A lone histidine stood on a helix at the heart of the binding site, with a methionine and an isoleucine on neighbouring strands and arginines around the margin. The site belonged to a DUF5615 domain-containing protein from unclassified Deltaproteobacteria, and the binder was a nanobody of 114 residues. Every structure and binding outcome described here was a computational prediction, and none came from an assay.

The target sequence, possibly one domain of the protein, was: MSRATDRQILEYARDEQHIVITLDSDFHAILAVDNLDSPSVVRIRQEGLRGPELAKLLEKIRSRIGKQLENGAMATITEKTMRIRKIPLQESD

The starting nanobody was: QVQLVETGGGLVQPGGSLRLSCTASGFSIKDYNMTWYRQAPGKQRELVAVITDIDGRTNYTDSVRGRFTISRDNTKNMVYLQMNSLKPEDTAVYYCNVLWSSSWGQGTQVTVSS

Structure prediction before any mutation:
Amino acid sequence: MSRATDRQILEYARDEQHIVITLDSDFHAILAVDNLDSPSVVRIRQEGLRGPELAKLLEKIRSRIGKQLENGAMATITEKTMRIRKIPLQESD
Amino acid sequence: QVQLVETGGGLVQPGGSLRLSCTASGFSIKDYNMTWYRQAPGKQRELVAVITDIDGRTNYTDSVRGRFTISRDNTKNMVYLQMNSLKPEDTAVYYCNVLWSSSWGQGTQVTVSS
């Protein structure tokens, strides 16, 4: 895994105003270490989802935390929970 | 009953080393990205390092990259911070935490001074 490549993905998503959806925990770690305020990153910790199940999950995510994701957040989605925290993790000043 | 206890701080000369330990109780760290933060007097708490939950990948701020190493032992429910080549600017109270938490323990004082 290349951390420089992951940072480039985050920069692109920020510049294009995209939300990153991933199975990988590295993007949250980079948001934290670099204290970024964008892009929002959603990590899904459910495996084996097929297209229709994934689409249903993405719609649930959008309906429940979409506004928070538009304003900058990191989220982790498991079968039982949605955890979300506003970014940047450290307030300036 | 959830608790994180930091130990291993102390006084060390510039260029020295310390190893901090974080003991977790009341939950299993294996399911969480774990962090070390530090807070120098009069400054805001800042993140230092993160270690991921699944594959144990590590990320560091630029100020400590190459000098500090975060590690975890899920069977002992512990997180560590090996600090080498210490500098006076590393002086701070160091805190262990779960990435998602904003609740803090007592921390452990690290002082780097001649």
């Amino acid at each position: 895994m290349s951390r420089a490549t992951d940072r480039q993905i985050l920069e692109y998503a920020r510049d294009e105003q995209h939300i990153v959806i991933t199975l990988d925990s590295d993007f949250h770690a980079i948001l934290a270490v670099d204290n970024l305020d964008s892009p929002s990153v959603v990590r899904i910790r459910q495996e084996g989802l097929r297209g229709p199940e994934l689409a249903k999950l993405l719609e649930k995510i959008r309906s429940r935390i979409g506004k928070q994701l538009e304003n900058g957040a990191m989220a982790t989605i498991t079968e039982k929970t949605m955890r979300i925290r506003k970014i940047p993790l450290q307030e300036s000043d | 009953q959830v608790q994180l206890v930091e130990t291993g701080g102390g006084l060390v000369q510039p260029g020295g080393s310390l190893r901090l330990s974080c003991t977790a109780s009341g939950f299993s760290i294996k399911d969480y990205n774990m962090t070390w933060y530090r807070q120098a007097p009069g400054k805001q708490r800042e993140l230092v390092a993160v270690i991921t939950d699944i594959d144990g990948r590590t990320n560091y701020t630029d100020s400590v990259r190459g000098r500090f190493t975060i590690s975890r032992d899920n069977t002992k429910n512990m997180v560590y911070l090996q600090m080498n080549s210490l500098k006076p600017e590393d002086t701070a109270v160091y805190y262990c935490n779960v990435l998602w938490s904003s609740s803090w323990g007592q921390g452990t004082q690290v002082t780097v001074s001649s």

Residues were numbered sequentially along each chain, without an antibody numbering scheme. At each step a script changed the nanobody, and the variant was compared with the reference, the best design up to that point.

The first step changed Asp53 to Asn in CDR2, where the aspartate formed salt bridges with the target's Arg43 and Arg45. The swap was likely a large setback. No reliable binding pose emerged. Asparagine keeps nearly the same shape without the charge, which suggested that these arginines needed an anion.

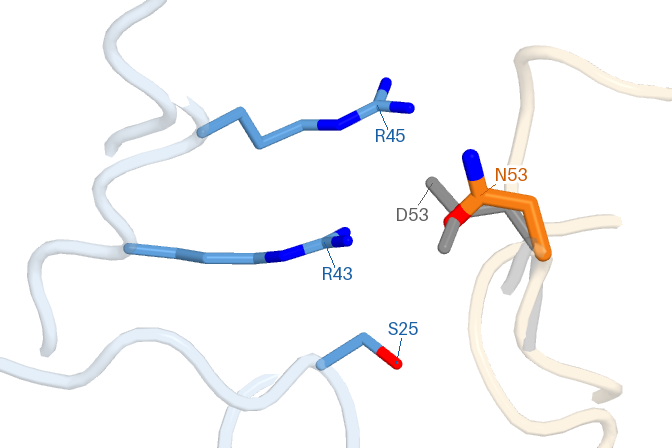
Asp53 to Asn laid onto the earlier design's pose, with the old side chain gray, the new one orange, and the target's Ser25, Arg43 and Arg45 blue. Here and below, any dashes link polar atoms that lie close in one sampled model; some don't hold up in repeat predictions, and the text doesn't count them.

The second step changed Trp100 to Tyr in CDR3. The tryptophan lay against the target's His28, Met74, Ala75, Thr76, Arg83, Ile84 and Arg85. The computed binding call was a large loss, and the nanobody could not be placed with confidence. Tyrosine is also aromatic, but its hydroxyl may have been costly to bury against this partly nonpolar patch.

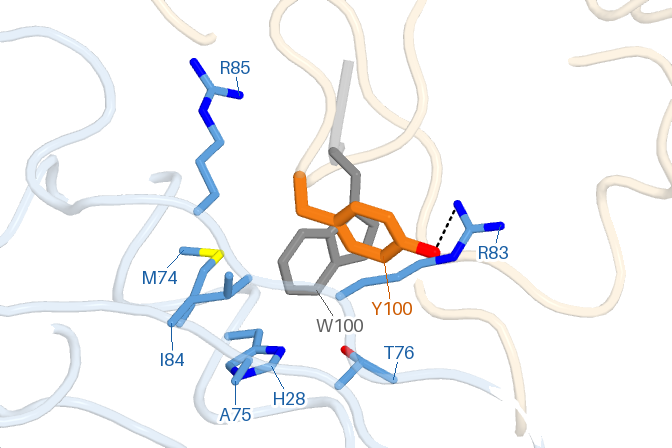
Trp100 to Tyr beside the target's His28, Met74, Ala75, Thr76 and Arg83 to Arg85.

The third step changed Asp53 to Gln, again at the salt bridges to the target's Arg43 and Arg45. This variant was predicted to bind far less avidly than the reference, and its pose was uncertain. A longer neutral amide apparently replaced the charge no better than a short one.

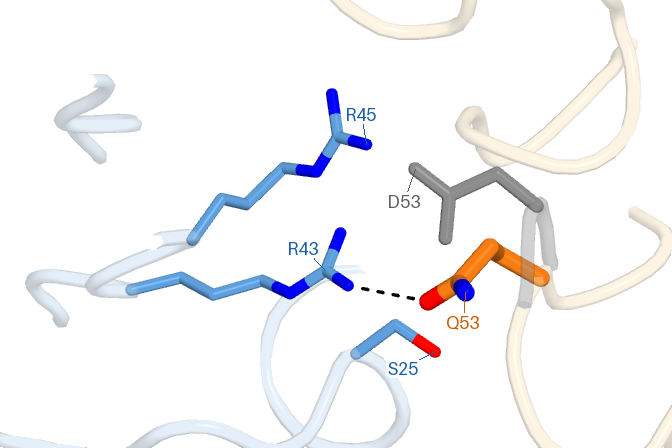
Asp53 to Gln near the target's Ser25, Arg43 and Arg45.

The fourth step changed Asp31 to Ile in CDR1, where the residue made a backbone hydrogen bond with the target's Arg45. Predicted affinity fell sharply, and no dependable complex was found. A backbone contact alone did not explain this, though an acid may have suited the arginine's surroundings better than a branched hydrocarbon.

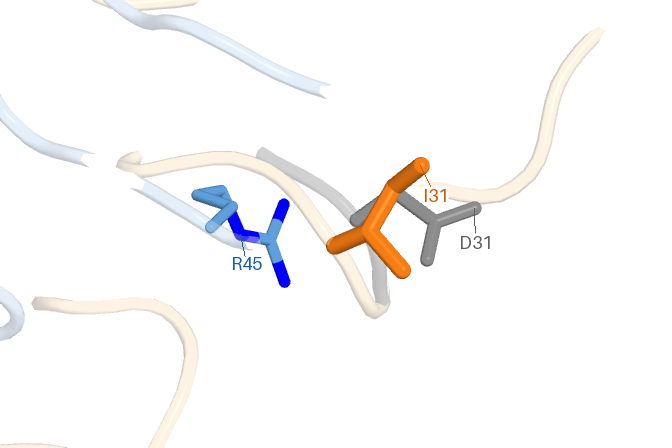
Asp31 to Ile near the target's Arg45.

The fifth step combined Thr52 to Ile in CDR2 with Ser102 to Phe in CDR3. The threonine rested on the target's Ser25, while the serine only grazed its Arg85. The variant was predicted to associate far less readily than the reference and had no settled pose. Both swaps traded a small hydroxyl-bearing side chain for nonpolar bulk, and their effects could not be separated.

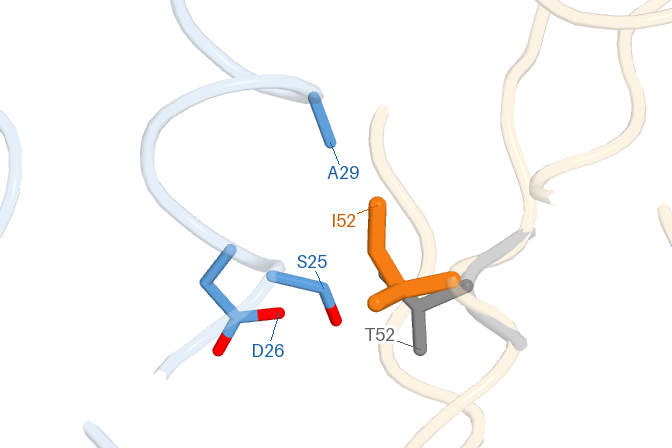
Thr52 to Ile laid onto the earlier design's pose, with the target's Ser25, Asp26 and Ala29.

The sixth step changed Arg57 to Phe in CDR2. The arginine lay along the target's Asp26 and formed a salt bridge with it. The swap was likely a setback, leaving the binding mode unresolved. A phenyl ring offers a carboxylate neither charge nor a hydrogen bond, so Asp26 had probably lost a needed polar partner.

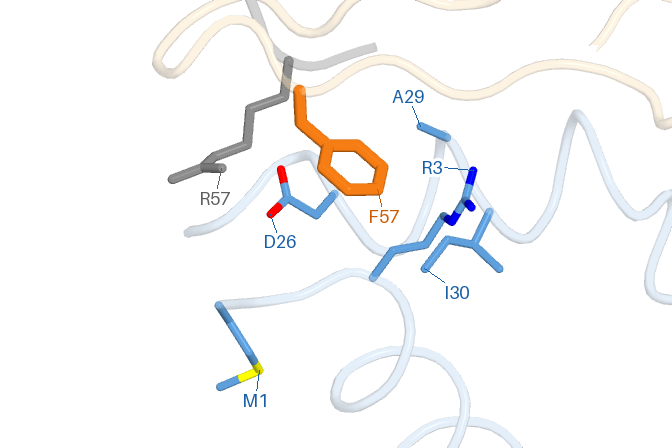
Arg57 to Phe among the target's Met1, Arg3, Asp26, Ala29 and Ile30.

The seventh step changed Thr52 to Ala, trimming the side chain that touched the target's Ser25. The computed binding call was a loss. With no trustworthy pose to inspect, the simplest inference was that alanine was too small to preserve threonine's fit.

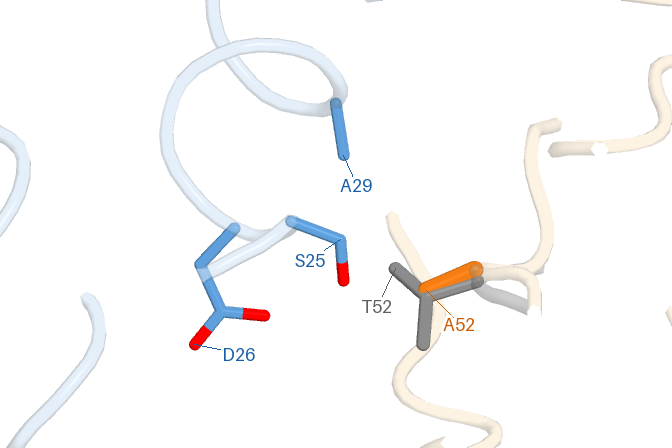
Thr52 to Ala near the target's Ser25, Asp26 and Ala29.

The eighth step changed Ser101 to Arg in CDR3, where the serine made a backbone hydrogen bond with the target's Arg85. This variant was expected to bind less avidly than the reference, and its placement was doubtful. A positive charge may have been unwelcome near a strand bearing the target's Arg83 and Arg85.

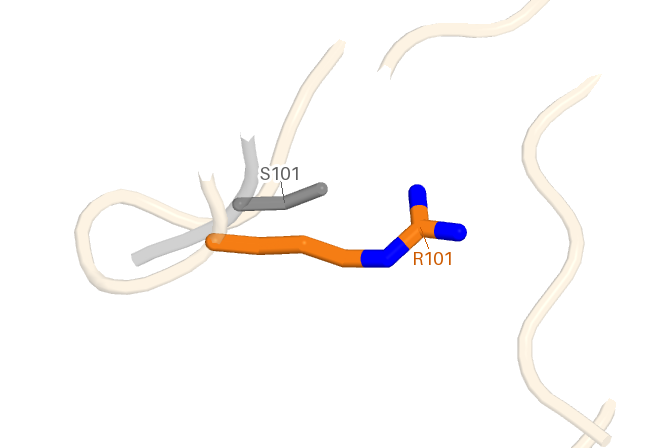
Ser101 to Arg, with no target residue close enough to be drawn.

The ninth step changed Trp100 to Phe, at the patch running from the target's His28 and Met74 to its Arg85. Predicted affinity increased, and the variant became the reference. Phenylalanine kept the tryptophan's packing partners except Thr76. A compact ring without polar groups seemed to fit here more comfortably than either the larger indole or tyrosine's phenol.

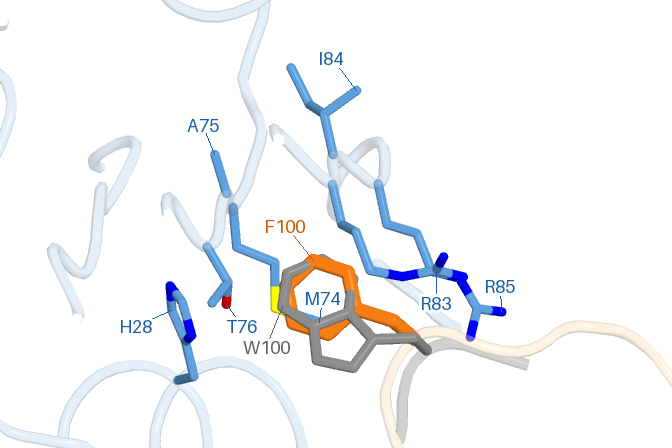
Trp100 to Phe beside the target's His28, Met74, Ala75, Thr76 and Arg83 to Arg85.

The tenth step changed Thr52 to Asp, again at the contact with the target's Ser25. The variant was modelled as associating far less readily than the reference, and no convincing pose remained. The new carboxylate may have been repelled by the target's nearby Asp26, or poorly hydrated in a space that suited a small neutral residue.

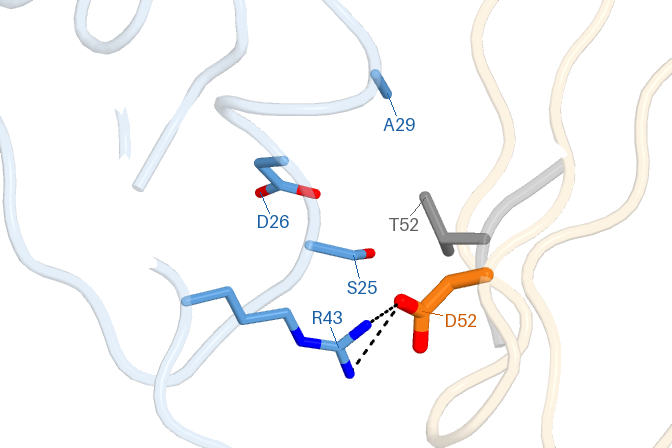
Thr52 to Asp near the target's Ser25, Asp26, Ala29 and Arg43.

The eleventh step combined Arg57 to Trp with Leu99 to Ile in CDR3. In the reference, Arg57 packed and paired with the target's Asp26, hydrogen-bonded to its Met1 backbone and sat near the like charge of its Arg3. Leu99 touched the target's His28 and Met74 and made a backbone hydrogen bond with its Arg85. Together the swaps were likely a large setback, and the complex was poorly defined. Removing the salt bridge or moving the leucine's branch closer to the backbone could each have contributed.

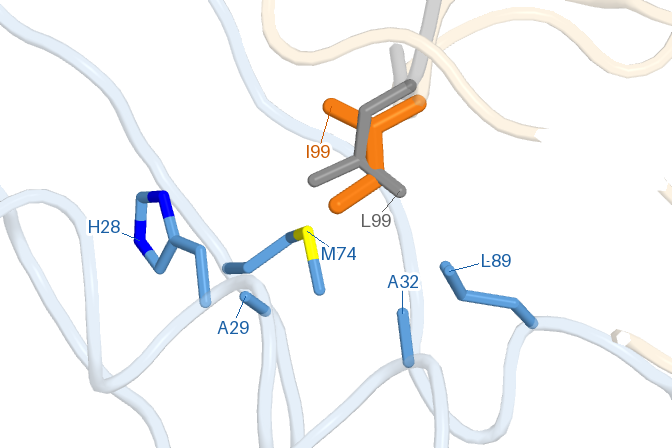
Leu99 to Ile among the target's His28, Ala29, Ala32, Met74 and Leu89.

The twelfth step changed Ile54 to His in CDR2, where the isoleucine just brushed the target's Arg43. The computed binding call was a gain, and His54 was carried forward. The histidine made no lasting contact with the target. Elsewhere, the nanobody's Asn33 gained a hydrogen bond to the target's Ser25 backbone, Arg57 a salt bridge to its Asp24, and Asn59 a hydrogen bond to its Asp26. The benefit was probably indirect, perhaps through the way the loop settled.

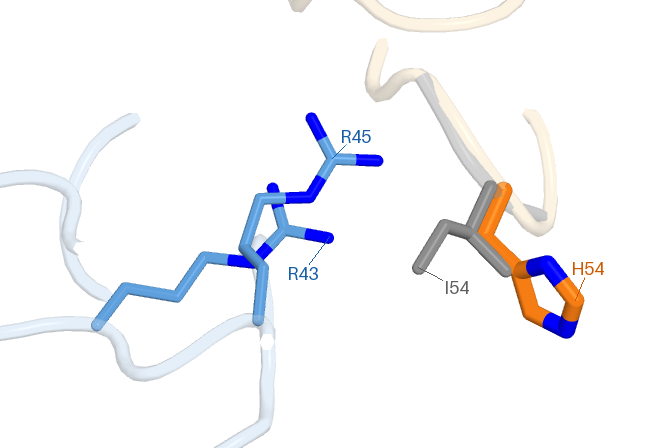
Ile54 to His near the target's Arg43 and Arg45.

The thirteenth step changed Asp53 to Tyr, replacing the partner of the target's Arg43 and Arg45. This variant was predicted to bind far less avidly than the reference and yielded no credible pose. Aromatic rings can stack against arginine, but tyrosine, like both amides, lacked the charge that this position appeared to require.

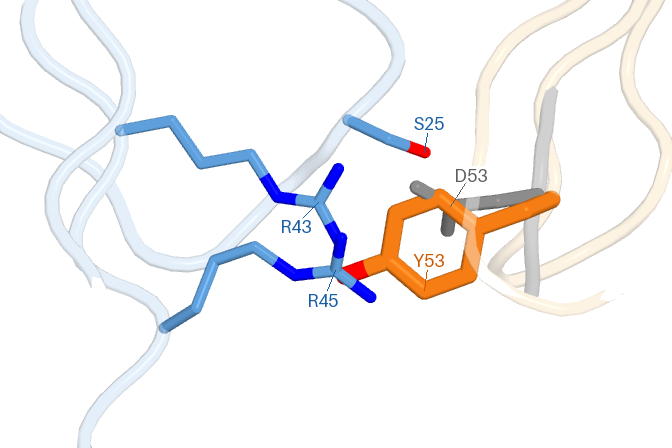
Asp53 to Tyr laid onto the earlier design's pose, with the target's Ser25, Arg43 and Arg45.

The fourteenth step changed Thr58 to Pro in CDR2, where the residue made a backbone hydrogen bond with the target's Arg3. Modelled affinity rose, and Pro58 entered the reference. That bond survived, and Phe100 gained a backbone hydrogen bond with the target's Arg83. Arg57 lost its bridge to the target's Asp24 and Asn59 its bond to Asp26, while the nanobody's Asp55 now lay near the like charge of Asp26 instead of Asp24. These mixed changes gave no clear explanation, although proline may have stiffened the backbone in a useful shape.

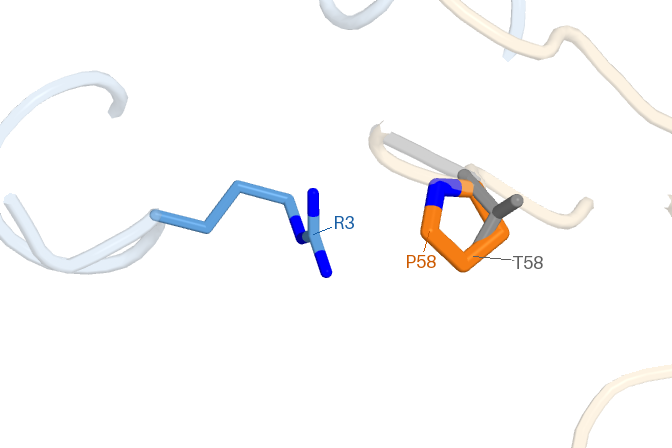
Thr58 to Pro beside the target's Arg3.

The fifteenth step changed Ser102 to Tyr, at a position with no persistent target contact. The variant was predicted to associate about as readily as the reference and was not kept. The tyrosine lay against the target's Arg85, but Arg57 lost its hydrogen bond to the target's Met1 backbone and Phe100 its backbone bond with Arg83. The gain and losses may have cancelled.

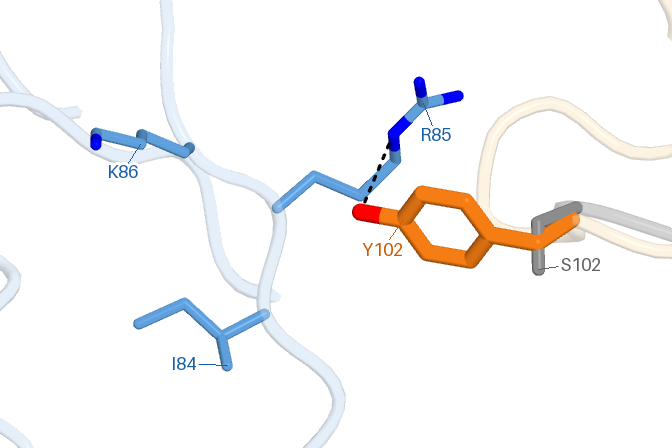
Ser102 to Tyr near the target's Ile84, Arg85 and Lys86.

The sixteenth step combined Asp55 to Val in CDR2 with Ser101 to Asp in CDR3. Asp55 sat close to the like charge of the target's Asp26, and Ser101 by now only skimmed its Arg83 and Arg85. The pair was likely an improvement, and both swaps were carried forward. Val55 made no steady target contact, while Asp101 formed a salt bridge with Arg83. Relieving a repulsion and adding an attraction were both plausible causes, but neither swap was tested alone.

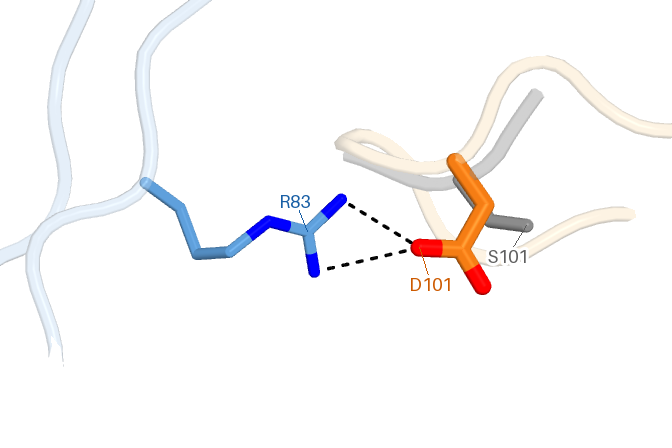
Ser101 to Asp beside the target's Arg83.

The seventeenth step changed Phe100 back to Trp. The phenylalanine now covered the original tryptophan's whole patch on the target, Thr76 included, and retained its backbone hydrogen bond with Arg83. The computed binding call was a large loss. Tryptophan touched the same residues, but that hydrogen bond disappeared, as did the salt bridge from Asp101 to Arg83. The larger ring may have displaced CDR3 enough to spoil both.

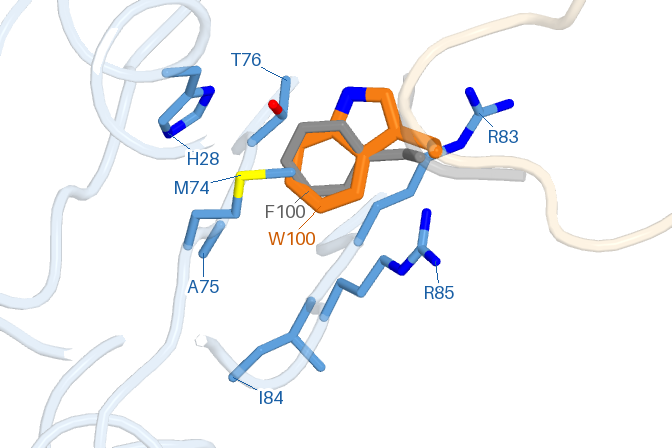
Phe100 to Trp beside the target's His28, Met74, Ala75, Thr76 and Arg83 to Arg85.

The eighteenth step changed Arg57 to Asn. The arginine rested against the target's Arg3 and Asp26 and bridged to the latter. This variant was expected to bind about as well as the reference, which stayed in place. Asparagine hydrogen-bonded to Asp26, while Pro58 lost its backbone bond with Arg3. Set beside the phenylalanine result, this suggested that a polar partner for Asp26 mattered more than a positive charge.

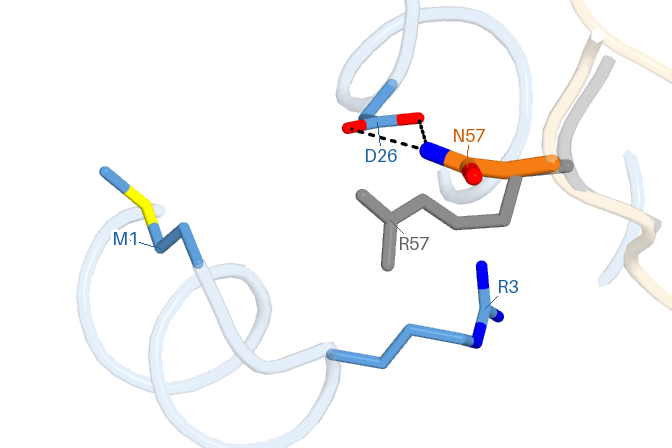
Arg57 to Asn near the target's Met1, Arg3 and Asp26.

The best design overall was the one from the sixteenth step, carrying Ile54 to His, Asp55 to Val, Thr58 to Pro, Trp100 to Phe and Ser101 to Asp. It was predicted to bind far better than the starting nanobody, with a confidently modelled interface.

Its sequence was: QVQLVETGGGLVQPGGSLRLSCTASGFSIKDYNMTWYRQAPGKQRELVAVITDHVGRPNYTDSVRGRFTISRDNTKNMVYLQMNSLKPEDTAVYYCNVLFDSSWGQGTQVTVSS

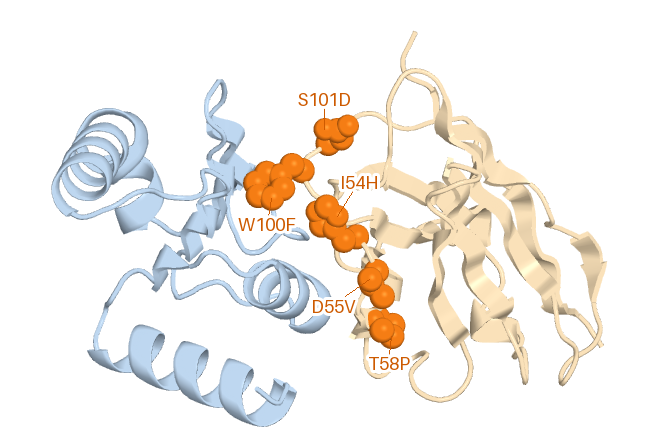
The whole final complex, with the target pale blue, the nanobody pale orange, and side chains that differ from the start as orange spheres.

The predictions favored a binder anchored by charge in CDR2 and by a compact aromatic ring in CDR3. Asp53 served the target's Arg43 and Arg45, and every neutral replacement tried there fared much worse. Phe100 suited the patch around the target's His28, Met74 and Ile84 better than tryptophan, while tyrosine did worse than either. Position 57 called for a polar partner to the target's Asp26, either arginine or asparagine. Thr52 was preferred against the target's Ser25 and Asp31 beside its Arg45. The nanobody's Leu47, Val50, Asn59 and Thr61 covered the helix bearing the target's Ala29, Ala32 and Val33, and Leu99 lay against its His28 and Met74, although none of these binder positions was varied alone.

Around this core, the predictions favored His54 and Pro58, probably for their effect on the loop, and the combination of neutral Val55 with an Asp101 facing the target's Arg83. They weighed against arginine at 101, phenylalanine at 57, isoleucine at 31, and alanine or aspartate at 52, and they gave no net reward for an added tyrosine at 102.